Scientist: How does a binder cover a broad hydrophobic surface while also satisfying the backbone hydrogen bonds of an exposed strand edge? That is the problem at this site on the ATP phosphoribosyltransferase regulatory subunit from Lactococcus lactis subsp. cremoris.

The target is: MQQNPLEALTLKNTIVEIGSAAFFKRLCELSGGDAPLFSELLEKKSLSGMKAFVDKHEMRGAPRDLLLALMTTTDLPTMKKLVLATGDEKLSQALEMLEALNLPDKTAICQIHYDFAMVPAMGYYTGLMFQVYVEGVAQAVISGGRYDKLLKQFGKTTGSIGFCVHMDNVMKGLNND

The starting 77-residue minibinder is: GEDEILELKRVIIIGDDVIIIFRNNGDRLPTEEEFDEALKKALDRLPPDIRELIKRALENIPRPSLLNAIFVFRIFR

Predicted starting complex, target first:
Amino acid sequence: MQQNPLEALTLKNTIVEIGSAAFFKRLCELSGGDAPLFSELLEKKSLSGMKAFVDKHEMRGAPRDLLLALMTTTDLPTMKKLVLATGDEKLSQALEMLEALNLPDKTAICQIHYDFAMVPAMGYYTGLMFQVYVEGVAQAVISGGRYDKLLKQFGKTTGSIGFCVHMDNVMKGLNND
Amino acid sequence: GEDEILELKRVIIIGDDVIIIFRNNGDRLPTEEEFDEALKKALDRLPPDIRELIKRALENIPRPSLLNAIFVFRIFR
Repeated sequence: MQQNPLEALTLKNTIVEIGSAAFFKRLCELSGGDAPLFSELLEKKSLSGMKAFVDKHEMRGAPRDLLLALMTTTDLPTMKKLVLATGDEKLSQALEMLEALNLPDKTAICQIHYDFAMVPAMGYYTGLMFQVYVEGVAQAVISGGRYDKLLKQFGKTTGSIGFCVHMDNVMKGLNND
Repeated sequence: GEDEILELKRVIIIGDDVIIIFRNNGDRLPTEEEFDEALKKALDRLPPDIRELIKRALENIPRPSLLNAIFVFRIFR
């Protein structure tokens, strides 16, 4: 067994992507009842698959425009326009939660993007979630989010938060240093 | 303890994944110091090799962004 000299390695060009489990769940409710296929298309970022999906379900107008834009829209103002055109209040509320984060586009150590097509890494995420990517590794090294577990007592906020570190992906990123 | 705003609930190793779960026991956002303290307790439960790997991975994520992304929800429920 070998000790990894991780102390000398760093991850490069980190990207933090922010998503909303509430947004995803509402999209699934609006997807015509084929949520497993819809989720798969989002995970694979399949534009051609999504086009076939909206055609199959005979979607038109603003809902169609929204679904076709999910994988290519990364800025909040553009997504807000698309959601406004649908008139859906739950999608709007989910975007308001993302907007309230007031995150910069970047920091000294990472870029920060929205991913409106983000599928929850854990099925029990209920609110904000994030994934972290690094140069040279296609899969996320860290996934996290807020769970709607649980219980609120006398005005207290209760719930669970967590993140998952994908060790194999971190090792790939550190070795690409 | 029960007087910690972030209570460590789970540290789970499943295959190549390390999952860390906290409960927010307070009615406010934890500070960066409170999060770092809770995180240290979680890391101390890990084998030394895994602990160092996780520490290195987390050094590349800005603490304010992580806190904001996870905890701001309370304010805008």

Colleague: The structures and binding changes all come from computation, not measurement. The binder's second strand pairs with the target backbone from G159 to M167, while its second and third helices cover nearby nonpolar side chains. Residues are the binder's unless we say target.

Scientist: N68, in the third helix, grazes target L101 and L103. Is the N68K variant predicted to be the better binder?

Colleague: Yes, predicted better, and it becomes the running best. K68 rests against target L103, whose hydrocarbon probably suits lysine's methylene groups better than a short amide.

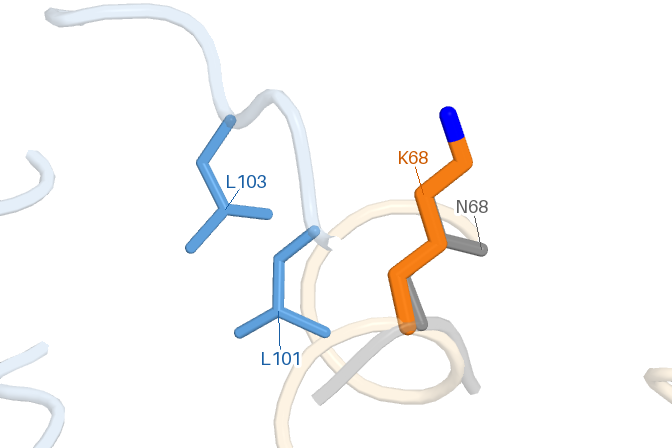
N68K, with the old side chain gray, the new one orange, and target L101 and L103 blue. Here and below, any dashes link polar atoms that lie close in one sampled model; only those that persist from model to model count as bonds in the text.

Scientist: V18 and F22 pair with the target strand, N60 in the second helix touches target L11 and T14, and R74 in the third meets target T157. Sort V18I, F22I, N60L and R74I together: stronger, weaker or no change?

Colleague: Predicted weaker, so they are dropped. Strand pairing survives and L60 reaches target V134 and L174, but the pose shifts, and I50, L66 and I70 lose hydrophobic contacts. Those losses may outweigh the gains.

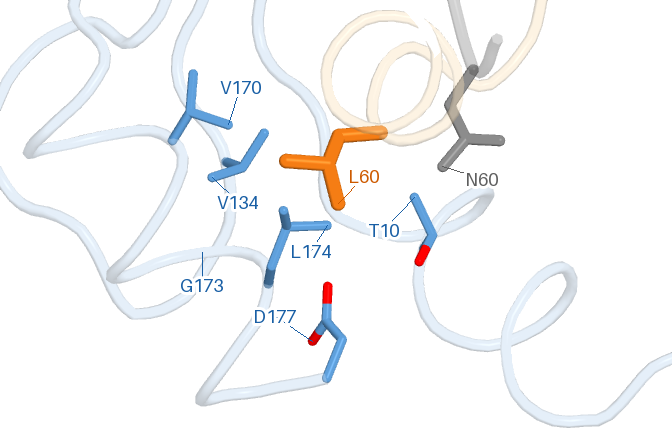
N60L near target V134 and L174, with the old binder laid onto the new pose.

Scientist: K68 touches target L103, and A69 skims target I18 and L128. Up, down or flat: binding after K68A with A69V?

Colleague: Flat in the prediction, so neither stays. A68 meets target L101, and V69 reaches target F130 and I161. A gain at one position could be masking a loss at the other.

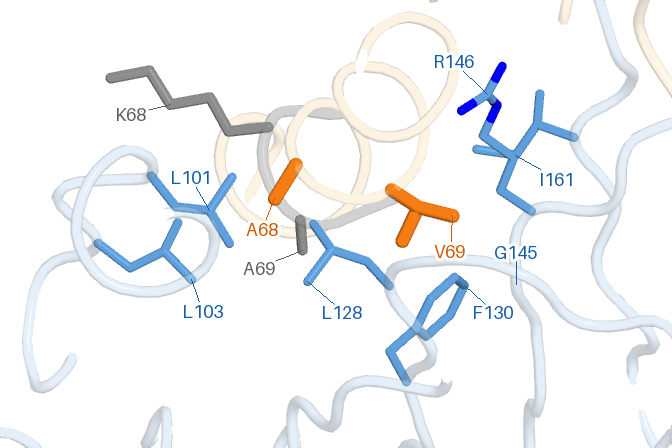
K68A and A69V with target L101, L103, F130 and I161.

Scientist: D17, on the pairing strand, hydrogen-bonds to target H166, near the like charge of target D168. What would you expect D17E to do to binding?

Colleague: Probably nothing: it is predicted comparable, and D17 stays. Glutamate keeps both the hydrogen bond and the charge, which may explain why.

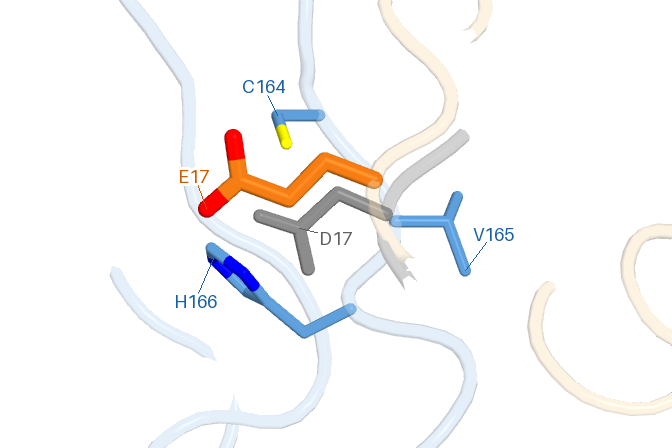
D17E beside target C164 and H166.

Scientist: In the third helix, A69 lies near target L128, and F71 rests on target I161. Does A69G with F71I weaken binding?

Colleague: Yes, the predicted loss is large, and both are discarded. No reliable pose emerges, so contacts cannot explain it. Glycine might destabilize the helix, or the aromatic ring might be missed.

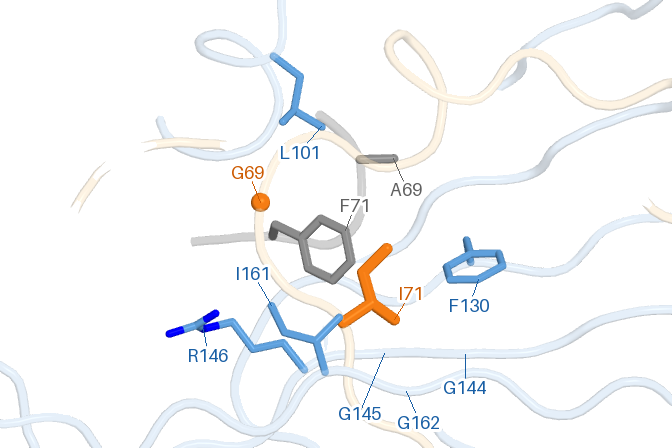
A69G and F71I laid onto the earlier design's pose, near target F130 and I161.

Scientist: D16, in a loop, sits against target D168, while N60 touches target L11 and T14. Is the variant with D16N and N60S predicted to bind better?

Colleague: Yes, predicted better, and both carry forward. N16 keeps its backbone bond to target M167, and S60 still touches target L11. Relieving repulsion from target D168 is a plausible cause, though neither substitution is isolated.

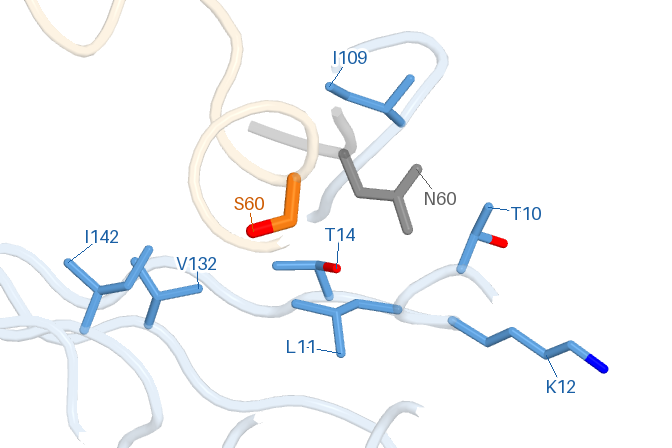
N60S near target L11 and T14.

Scientist: D17 bonds to target H166, and I70, in the third helix, lies against target F130 and I161. Which bin for D17H with I70R: stronger, weaker or no change?

Colleague: A far weaker predicted binder, so the running best stands. H17 keeps the hydrogen bond, but R70 finds no lasting contact, the pose moves, and L66 leaves target F130. Placing a charge against that nonpolar patch seems the likelier cause, although the histidine could contribute.

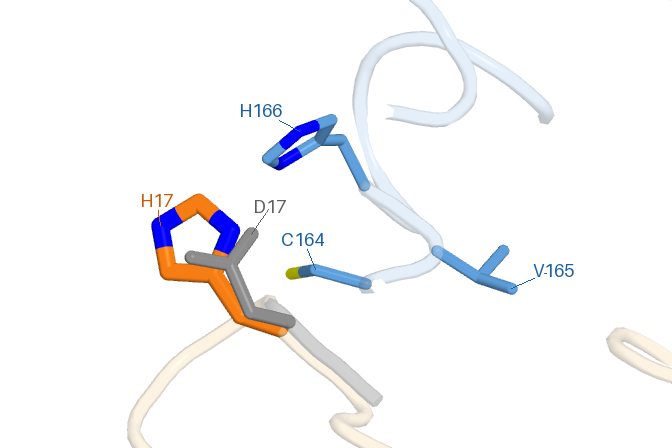
D17H beside target C164 and H166.

Scientist: I20 pairs with target F163, and F73, in the third helix, only brushes target M97 and R146. Does binding go up, down or stay flat after I20V with F73N?

Colleague: Up, as modelled, making this the running best. V20 preserves the pairing, N73 settles against target M97 and R146, and L39 now reaches target F163. A smaller, polar residue may fit better beside that arginine, but the credit belongs to the pair.

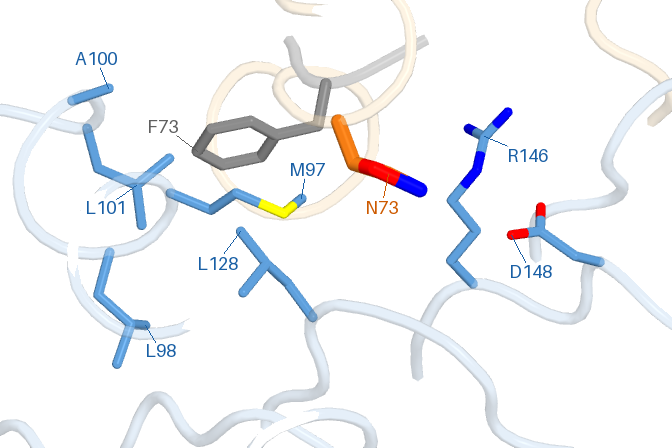
F73N near target M97, L128 and R146.

Scientist: On the first strand, K9 grazes target L151 and R10 has no consistent partner. R56, in the second helix, bonds to the backbone of target E7, and S65, in the third, skims target L103 and I112. What would you expect from K9E, R10D, R56K and S65L?

Colleague: They are predicted to strengthen binding, and all four are kept. E9 forms a salt bridge with target K156, K56 bonds to the backbone of target L6, E7 and L9, and L65 nestles among target V16, L103 and I112. D10 still lacks a partner. Charge pairing, an ammonium group among backbone carbonyls, and added nonpolar burial could each help.

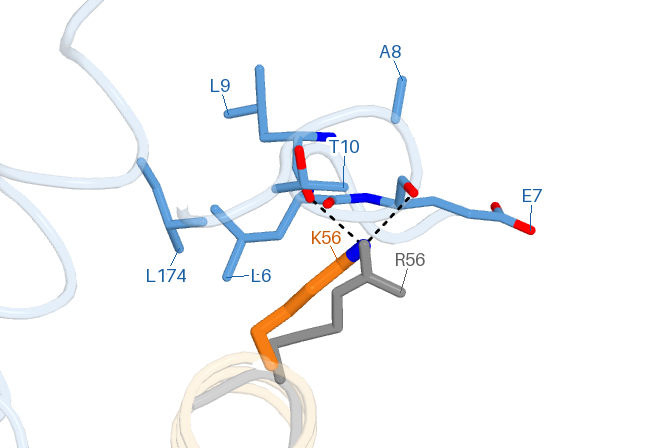
R56K beside target L6, E7, L9 and L174.

Scientist: F76, in the loop at the binder's tail, covers target M97 and A100. Does F76Y weaken binding?

Colleague: No, predicted binding looks unaffected, and F76 stays. Y76 retains the contact with target M97, though not A100. The ring probably does similar work with or without a hydroxyl.

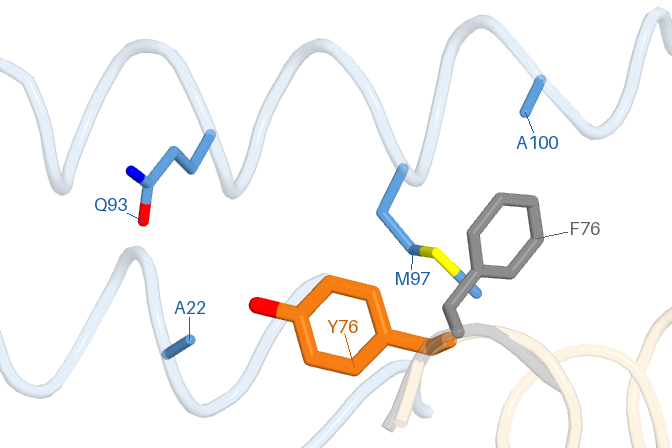
F76Y near target M97 and A100.

Scientist: On the pairing strand, V20 meets target F163 and I21 meets target S160. Is the V20I and I21F variant predicted to be the better binder?

Colleague: No, predicted comparable, so it is set aside. I20 keeps the pairing and F21 reaches target Y147, while A57 loses target I142 and V165. These changes may cancel.

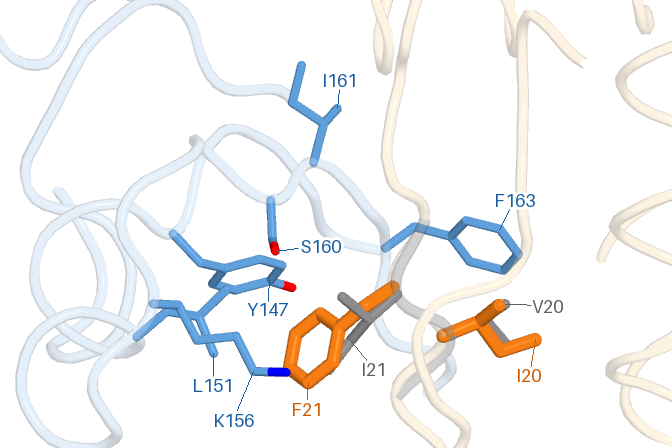
V20I and I21F with target Y147, S160 and F163.

Scientist: Then sort I21F alone, again replacing the isoleucine against target S160: stronger, weaker or no change?

Colleague: No change is predicted, and I21 remains. F21 touches target Y147 and S160, but the ring apparently adds little. Comparing the two variants suggests that V20I does little either.

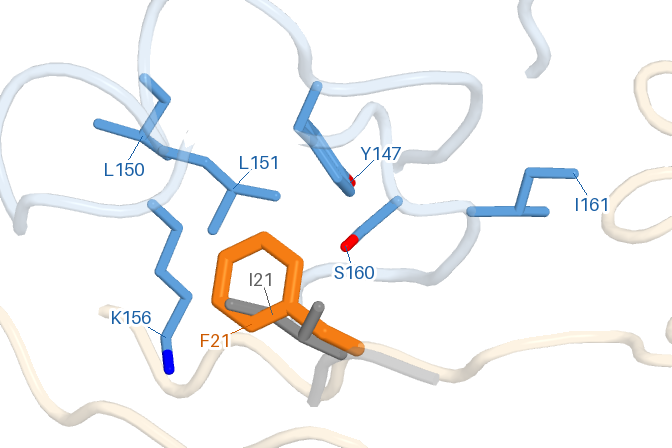
I21F beside target Y147 and S160.

Scientist: V20 sits on target F163, I61 in the loop before the third helix touches target V16, and A69 now contacts target F130. Up, down or flat after V20I, I61V and A69I?

Colleague: Up in the prediction, and all three carry forward. I20 keeps its contacts, V61 meets target V132, and I69 lies on target F130, which I70 leaves. Nearby, K68 gains a bond to the backbone of target N102, and V72 reaches target M97 and A100. The third helix may be better seated, but the earlier variant containing A69V is flat, so bulk at 69 cannot take the credit alone.

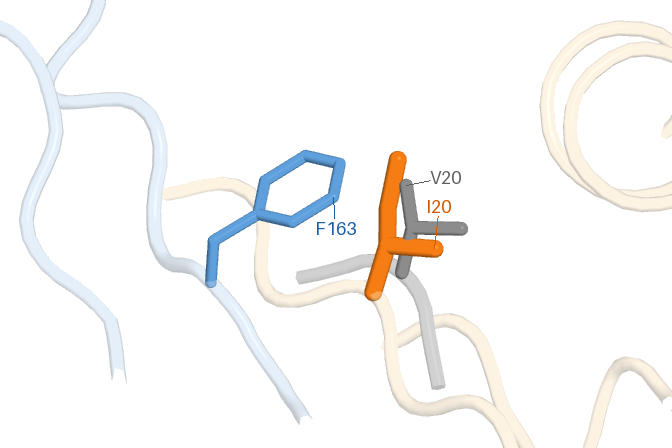
V20I against target F163.

Scientist: E9 now hydrogen-bonds to target S160, and R23, on the pairing strand, grazes target T158. In the second helix, L53 covers target M167, V170 and M171, and S60 touches target L11 and T14. What should E9N, R23K, L53E and S60Y do to binding?

Colleague: Probably weaken it, by the prediction, so none stays. N9 keeps the hydrogen bond, K23 remains peripheral, and Y60 turns to target V134. E53 loses target V170, and K56 loses its bonds to target E7 and L9. A carboxylate probably suits that hydrophobic patch poorly, though the other substitutions may share the blame.

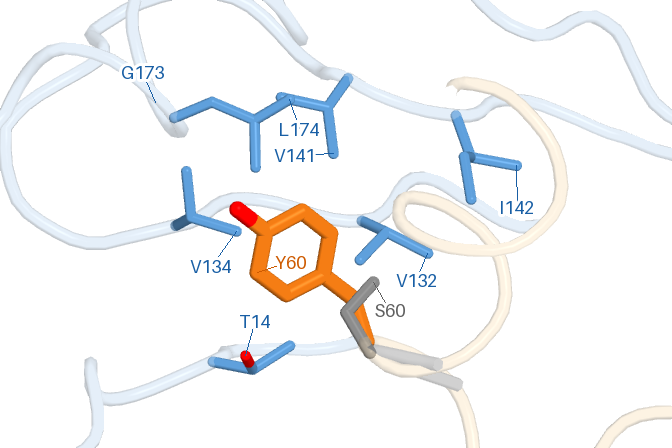
S60Y near target T14, V134 and L174.

Scientist: Take E9N and S60Y with I54M and N73M instead. I54, in the second helix, touches target V165, and N73 hydrogen-bonds to the backbone of target L128. Does this set weaken binding?

Colleague: Yes, it is predicted to, and the running best is unchanged. N9 and M54 keep their partners, and Y60 spreads over target K12, T14, V134 and V141, but M73 cannot make asparagine's side-chain bond. K56 again loses its bonds to target E7 and L9. That repetition casts suspicion on the shared substitutions: tyrosine may nudge the second helix, or E9's charge may be missed.

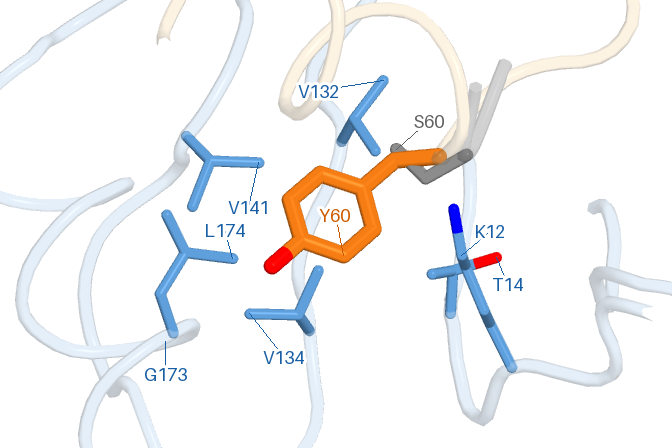
S60Y among target K12, T14, V134 and V141.

Scientist: Which design is best overall?

Colleague: The one completed by V20I, I61V and A69I, predicted to bind far better than the start. It carries K9E, R10D, D16N, R56K, N60S, I61V, S65L, N68K, A69I and F73N, with position 20 back at isoleucine.

Its sequence is: GEDEILELEDVIIIGNDVIIIFRNNGDRLPTEEEFDEALKKALDRLPPDIRELIKKALESVPRPLLLKIIFVNRIFR

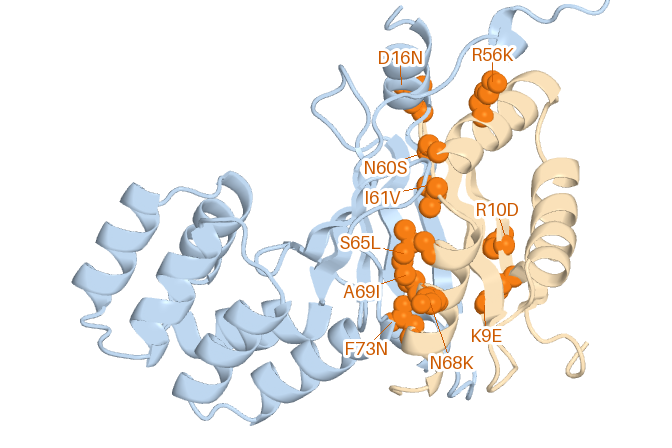
The final complex, with the target pale blue, the binder pale orange, and side chains that differ from the start as orange spheres.

Scientist: So what does this target want from a binder?

Colleague: The predictions favor backbone pairing through positions 16, 18, 20 and 22, with nonpolar side chains at the last three. Around that strand they favor hydrophobic cover: L53 on target M167, V170 and M171, L65 beside target L103 and I112, and L66, I69 and I70 over target F130 and I161. Lysine at 68 is the only gain shown by a lone substitution.

The favored polar residues, all inferred from combined substitutions, are a neutral amide at 16 beside target D168, glutamate at 9 near target K156 and S160, a small serine at 60, and lysine at 56 and asparagine at 73 to bond to target backbone. The predictions disfavor variants with a charge at 53 or 70, a bulky residue at 60, or glycine at 69 together with loss of the ring at 71.